Designing a minibinder against a terpene synthase N-terminal domain-containing protein from fabids

Target sequence: MMLSKVVDQLDQLELIDILQRLGVAYHFNNEIMNILDSVYNMDTSKWKNNLYATALKFRILRQHGYDISADVFLGFKDEMGNFKKCHVDRMLSLYEASFHSFENETILDEAKDLTSKFLKEYLIKNEGSYLSLLISHALELPLHWRISRWEAQWFINVYERMENMSPAILQFAKLDFNILQTIYIKKN

Starting sequence of the 64-residue binder: MTKEEIKEELRKGYAELIKEVREEYTKVLSPYKSPEELKEILEEAEKALNEQKEMKIEEVERSN

Modelled complex:
């Protein structure tokens, strides 16, 4: 499914995330910029009760240099000032968002601590799915940041197993990876 | 297989790969790229694959 045909803003962010992880987002810079400009100017109340969407929006916008406040997460804390455990998809989304902090953004440190503990416990009790692969990889993320080429190769394999996988996007990503590898080898 | 047979199979394989790249890149990128931009992208991709092909052919020629 191509970016030009996706209308729902959450579906657009999810596709952008997939394209980034596959290492092919650089082909779609203008389209991604237009979508993120629209998402950035979106009514702040639209996803106020949707932690998954809020965390995804926060992460993607920060990855692209937009000035979005970590205060968007305040409404997801309880009366004691703590984040609540919830479904694993929301916890993973918040965990990944929490790494895109500036100095002294304590709310993101709190989110990272809670989600990390939750996800580690989840893996002990649940295994053998692509979700477990995503969670395990995300928990190891700092160890793999310097090897972006390996990240794309790894994610191509995971994406192939996803239920909503697009064969056109998968084939394109495989071909593009091969071409980039050839260019990289020649320059070195 | 002889060296010449191996080299000919490499040429055929890369011809099919270049064709696949033209088809898939055009299908995926044409909504987002001008015809000139797409042409430049394809030319760069084809150049990279032809260079990869020549490296493999040279490897075969040097093998014992």

Every structure and binding outcome described here is a computational prediction, and none comes from an assay.

1. Consider mutating the binder's Tyr25 to Trp. Does this raise, lower, or preserve predicted binding relative to the template, the best design so far (here the starting one)? It lowers it sharply. Tyr25, in the binder's first helix, lies against the target's Phe172, Asp176 and Ile179 and hydrogen bonds to Asp176. With Trp, the binder cannot be placed reliably on the target. The larger ring and missing hydroxyl probably spoil a site that suits both the shape and the polar tip of tyrosine. The template keeps Tyr25.

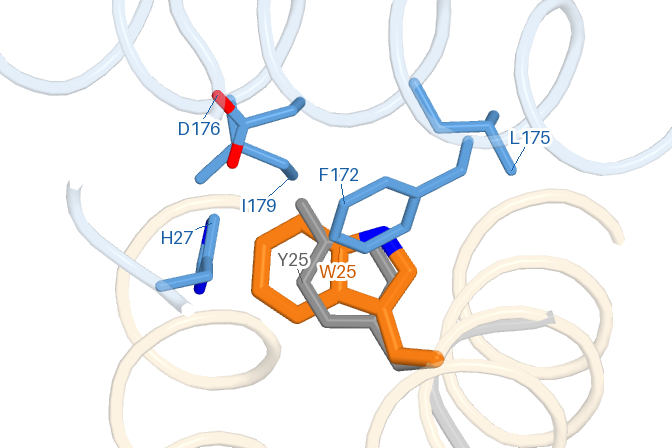
Tyr25 to Trp near the target's Phe172, Asp176 and Ile179, with the old side chain in gray, the new one in orange and target residues in blue. Only one of the repeated predictions is pictured each time, with dashes for its possible hydrogen bonds; the text goes by what most predictions agree on, which may be fewer bonds.

2. Will Gln52 to Asp let the binder engage the target more strongly in the model? No, less strongly. From the second helix, Gln52 hydrogen bonds to the target's Asn178 and Thr182. Asp only rests against Thr182, and the binder's Ala48 loses its own contact with that residue. A shorter side chain with no amide to donate a hydrogen bond seems unable to replace glutamine's polar links. The template is unchanged.

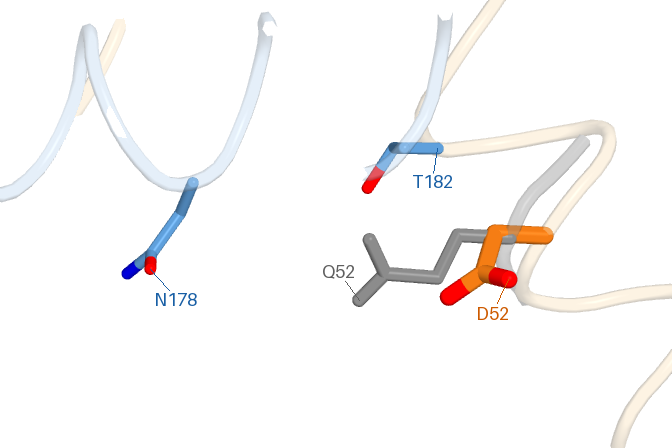
Gln52 to Asp, shown with the target's Asn178 and Thr182.

3. Is predicted binding better after Lys33 to Arg, or not? It is worse. Lys33, in the loop between the binder's helices, hydrogen bonds to the backbone of the target's His27 and also lies against that residue. Arg keeps the charge and the hydrogen bond but gives up the packing, perhaps because its broad, flat end fits less closely. Lys33 stays.

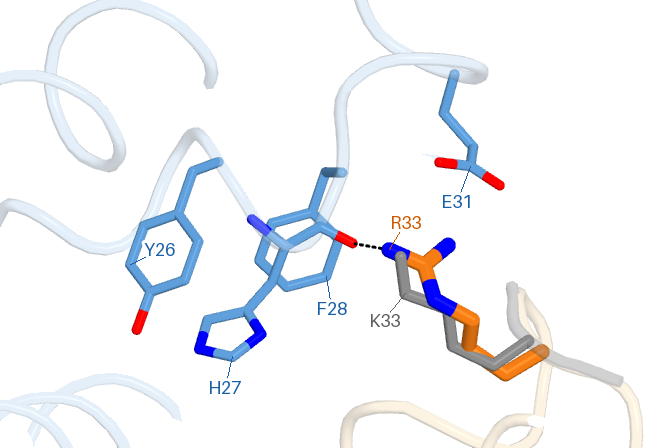
Lys33 to Arg beside the target's His27 and its neighbors.

4. Is Leu49 to Pro expected to increase the affinity of the binder for the target? No, a decrease is expected. Leu49, in the second helix, makes a hydrophobic contact with the target's Ile179 that Pro does not sustain. The binder's Ala45 also leaves Ile179, and Gln52 loses its hydrogen bonds to the target's Asn178 and Thr182, although Val28 newly reaches the target's Ala168. Proline lacks the backbone NH that a helix needs, so local distortion may compound the loss of the leucine. The mutant is set aside.

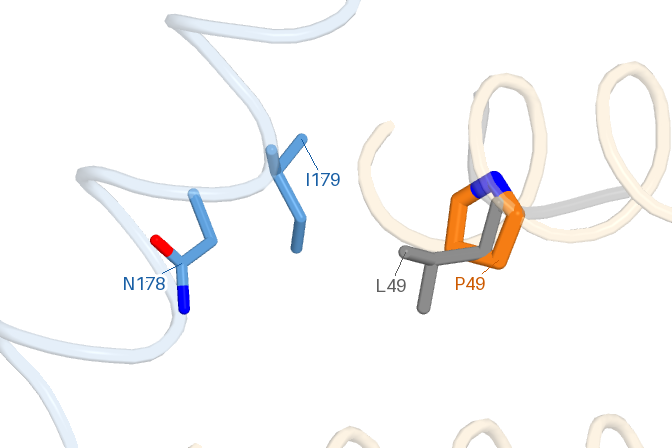
Leu49 to Pro, with the target's Asn178 and Ile179.

5. If Ala45 to Leu went into the binder, would the modelled complex be more or less stable? Less stable. Ala45, in the second helix, sits against the target's Ile179, which the larger Leu merely grazes. The binder's Tyr25 gains contact with the target's Leu175, but along the second helix Ala48 loses Thr182, Leu49 loses Ile179 and Gln52 loses its hydrogen bond to Asn178. The branched side chain may nudge this helix out of position. The template retains Ala45.

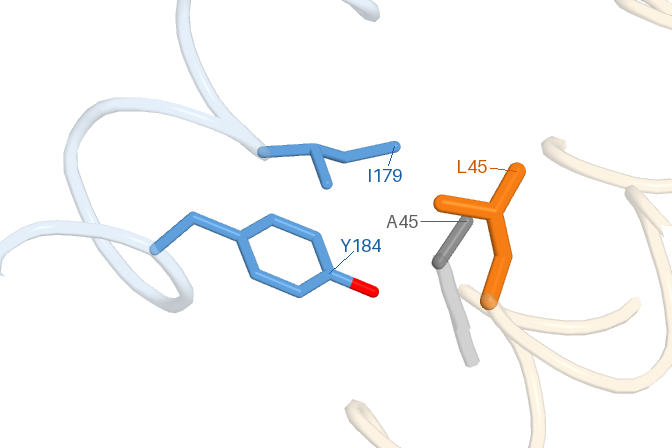
Ala45 to Leu near the target's Ile179 and Tyr184.

6. Classify the effect of Glu20 to Arg on predicted binding as increased, decreased, or unchanged. It is essentially unchanged. Glu20, in the first helix, hydrogen bonds to the target's Gln171 and touches Leu175. Arg loses the Leu175 contact but still bonds to Gln171. A glutamine amide can both donate and accept hydrogen bonds, which may explain why either charge is tolerated. With nothing gained, the template keeps Glu20.

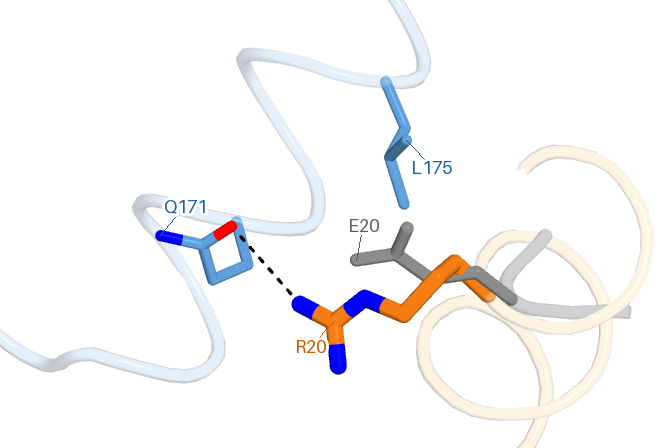
Glu20 to Arg beside the target's Gln171 and Leu175.

7. Consider Lys47 to Arg. Does it raise, lower, or preserve predicted binding? It roughly preserves it. Lys47, in the second helix, lies near the like charge of the target's Lys186, while Arg forms no lasting contact with the target. Elsewhere, the binder's Glu44 gains the target's Ile183 and Tyr32 loses the target's Leu3. Exchanging one positive side chain for another seems to matter little here, and the template stays the same.

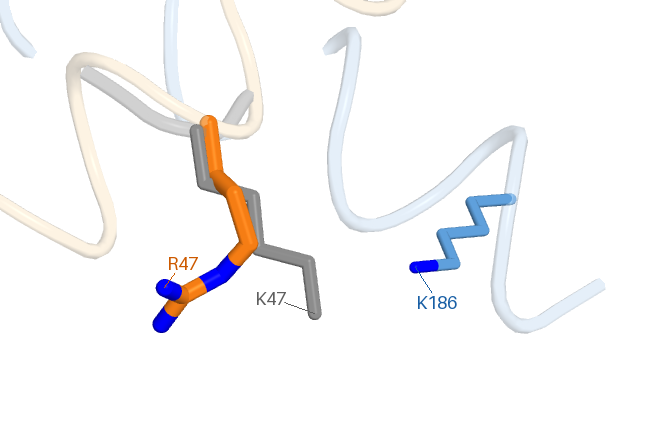
Lys47 to Arg, shown with the target's Lys186.

8. Will Tyr32 to Phe, Ala45 to Lys and Gln52 to Asp together let the binder engage the target more strongly in the model? Yes, more strongly. In the loop, Phe32 keeps the tyrosine's contacts with the target's Met2, Leu3, Ser4, Phe28 and Glu31, but loses its hydrogen bonds to the backbone of Leu3 and Ser4. In the second helix, Lys45 still touches the target's Ile179 and adds a hydrogen bond to Tyr26 and a salt bridge to Asp176. Asp52 again trades the glutamine's hydrogen bonds for simple contact with Thr182. The binder's Val28 gains the target's Ala168, while Tyr25 loses Ile179 and Ala48 loses Thr182. Lys45 is a plausible source of the gain, since its slender chain can run along Ile179 and deliver a charge where Leu offered only bulk. However, neither it nor Phe32 is tested alone, and Asp52 by itself was unfavorable. This mutant, with all three mutations, becomes the template.

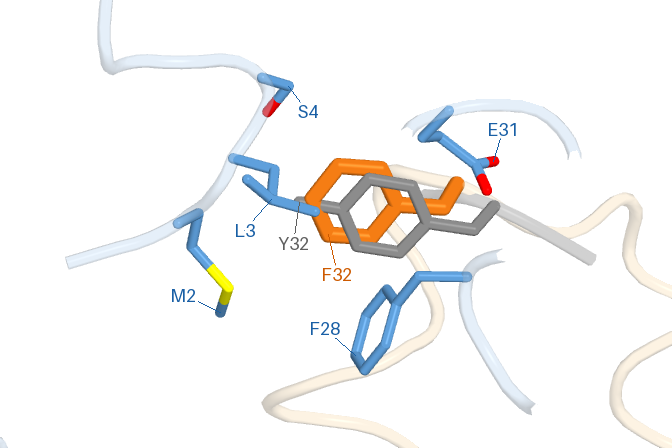
Tyr32 to Phe among the target's Met2, Leu3, Ser4, Phe28 and Glu31.

9. Is predicted binding better after Val28 to Ile, or not? No, it is worse. Val28, in the first helix, nestles against the target's Phe28, Ala168 and Phe172. Ile keeps these partners and adds Met2, and the binder's Tyr25 regains the target's Ile179. The contacts do not explain the decline, though the extra methyl group might crowd an already snug site. The template keeps Val28.

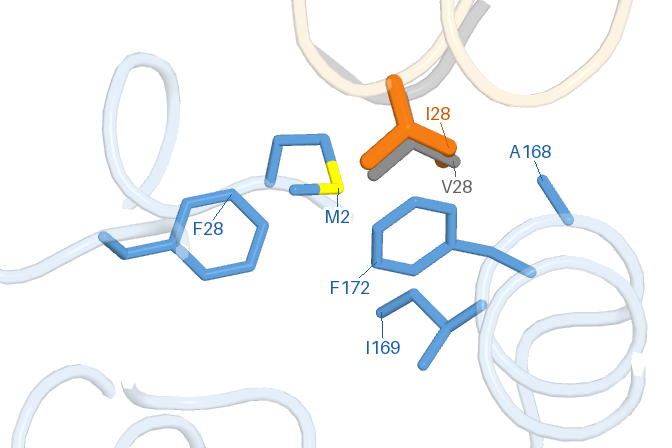
Val28 to Ile, with the target's Met2, Phe28, Ala168 and Phe172.

10. Is Tyr25 to Leu expected to increase affinity for the target? No, a large decrease is expected. In the template, Tyr25 lies against the target's Phe172 and Asp176 and hydrogen bonds to the latter. Leu has neither ring nor hydroxyl, and the mutant yields no trustworthy bound arrangement. Since the larger Trp also fared badly, hydrophobic character alone appears insufficient, and the site probably needs tyrosine's particular shape and hydrogen bond. Tyr25 remains.

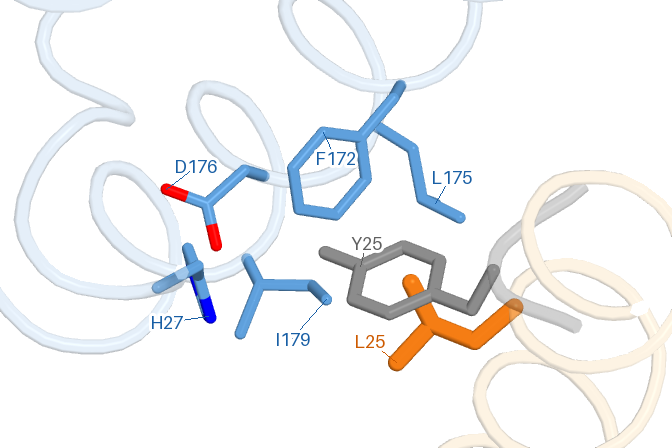
Tyr25 to Leu near the target's Phe172, Asp176 and Ile179.

11. If Leu49 to Arg went into the binder, would the modelled complex be more or less stable? Much less stable. Leu49 covers the target's Ile179, and with Arg in its place the model finds no convincing way to seat the binder. A long, charged side chain is probably a poor partner for this nonpolar surface. Together with the Pro mutant, this suggests that the position needs a hydrophobic residue that is comfortable in a helix. The template keeps Leu49.

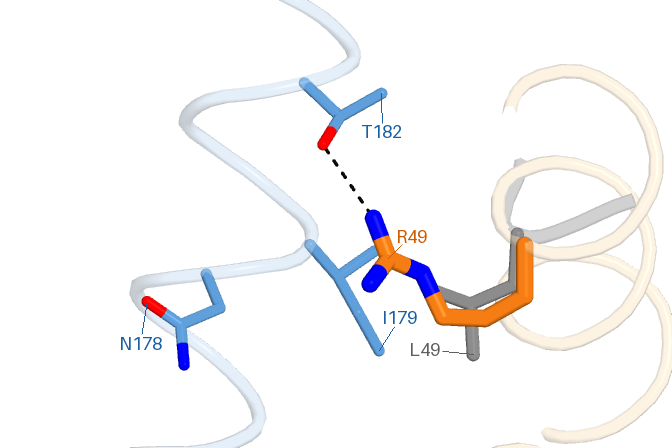
Leu49 to Arg, shown with the target's Asn178, Ile179 and Thr182.

12. Classify the effect of Leu17 to Arg on predicted binding as increased, decreased, or unchanged. It is increased. Leu17, in the first helix, only brushes the target's Leu175, and Arg has no persistent contact with the target, so the contacts leave the gain unexplained. One possibility is that a polar, helix-friendly residue suits this peripheral position better. The mutant becomes the template.

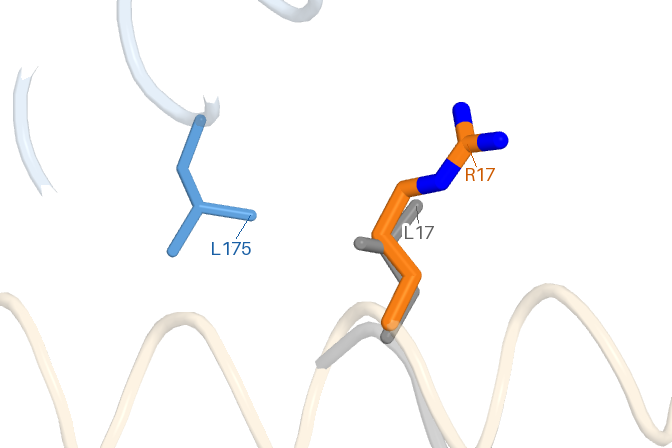
Leu17 to Arg near the target's Leu175.

13. Consider Leu29 to Ile. Does it raise, lower, or preserve predicted binding? It lowers it greatly. Leu29, late in the first helix, fits against the target's aromatic His27, Phe28 and Phe172. With Ile, no dependable complex is predicted. The two side chains have the same atoms, but Ile branches next to the backbone, so this site probably depends on shape as much as on hydrophobicity. Leu29 stays in the template.

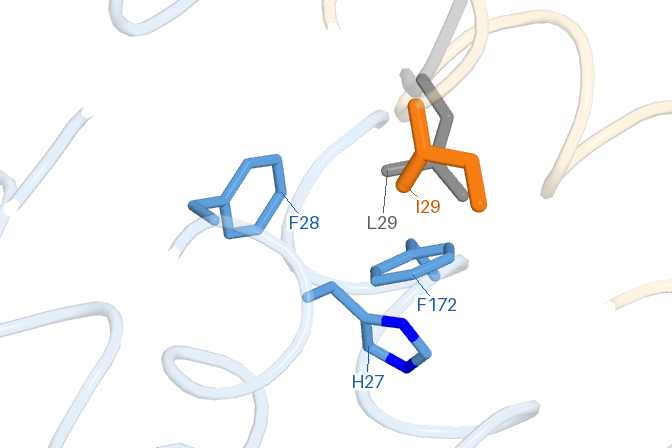
Leu29 to Ile beside the target's His27, Phe28 and Phe172.

14. Will Glu24 to His, Ala48 to Asp and Asp52 to Gly together let the binder engage the target more strongly in the model? No, less strongly. In the first helix, His24 touches the target's Gln171 and Leu175 just as Glu did. In the second, Asp48 keeps the alanine's contact with the target's Ile183 and adds Ile179, while Gly52 all but loses Thr182. The binder's Met55 gains the target's Lys186, but Glu20 loses its hydrogen bond to Gln171, Val21 loses Ile179 and Leu29 loses His27. A carboxylate against isoleucines and a flexible glycine in a helix are both plausible costs, though the blame cannot be assigned to one mutation. None is carried forward.

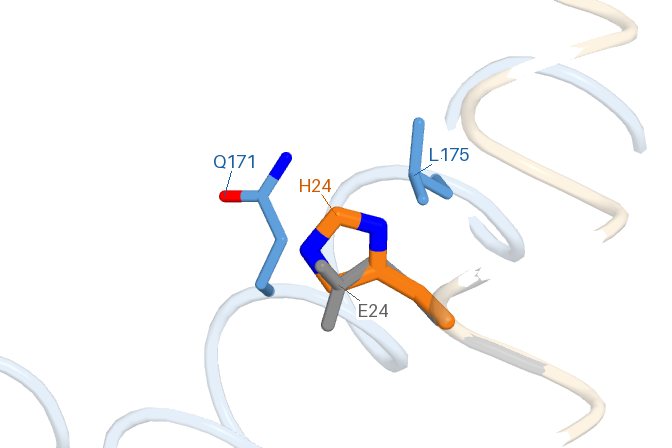
Glu24 to His, with the target's Gln171 and Leu175.

15. Is predicted binding better after Glu24 to Ser, or not? Yes, it is better. Glu24 lies against the target's Gln171 and Leu175. Ser keeps Gln171, lets go of Leu175 and forms a hydrogen bond to the backbone of Phe172. The binder's Lys27 now reaches the target's Ala168, while Glu20 loses its hydrogen bond to Gln171. A small hydroxyl-bearing side chain may let the helix settle closer and make a bond that neither Glu nor His forms. This mutant becomes the template.

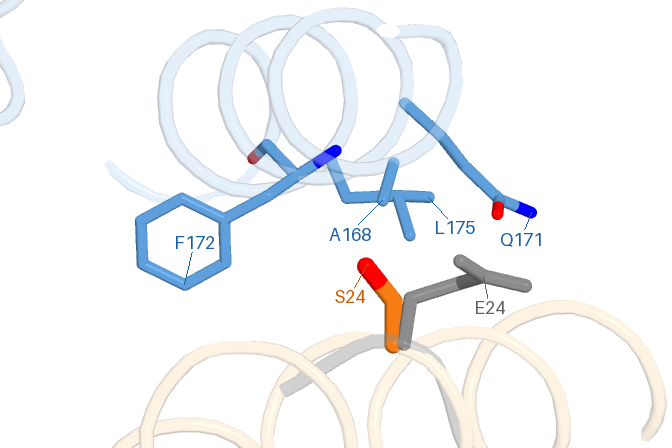
Glu24 to Ser among the target's Ala168, Gln171, Phe172 and Leu175.

The best design overall is this last template, which carries Leu17 to Arg, Glu24 to Ser, Tyr32 to Phe, Ala45 to Lys and Gln52 to Asp. It is predicted to bind far better than the starting design, and its interface is modelled with confidence.

Final sequence: MTKEEIKEELRKGYAERIKEVRESYTKVLSPFKSPEELKEILEEKEKALNEDKEMKIEEVERSN

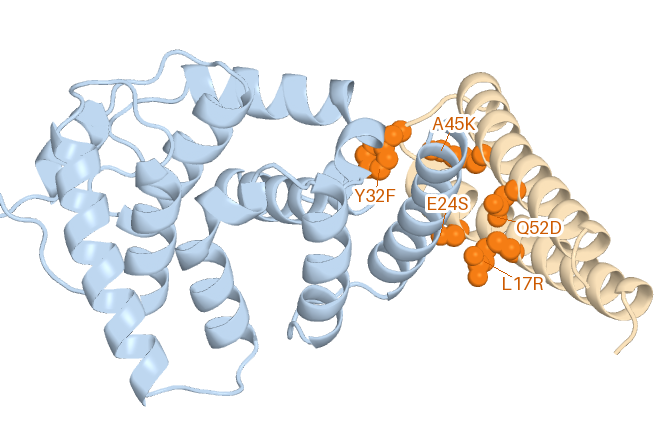
The whole final complex, with the target in pale blue, the binder in pale orange and the side chains that differ from the start as orange spheres.

The predictions favor a binder that fits this target's helical surface closely. The most sensitive binder positions are Tyr25, which sets a ring against the target's Phe172 and a hydroxyl on Asp176; Leu29, which fits against His27, Phe28 and Phe172; and Leu49, which covers Ile179. Around them, the models prefer a compact Val at binder position 28, a small hydrogen-bonding Ser at 24, Lys at 33 against the target's His27, and, for unclear reasons, Arg at 17. The best design also has Phe32 by the target's Leu3 and Phe28, and Lys45 paired with its Asp176, although these are supported only in combination. Asp52 comes with them, but is not favored over Gln on its own. Binder positions 20 and 47 tolerate Arg without benefit.

The predictions argue against replacing Tyr25 with a larger or smaller hydrophobic residue, using Ile at 28 or 29, adding branched bulk at 45, and putting Pro or Arg at 49. On this surface they reward matched shape and well-placed polar groups more than added hydrophobic bulk.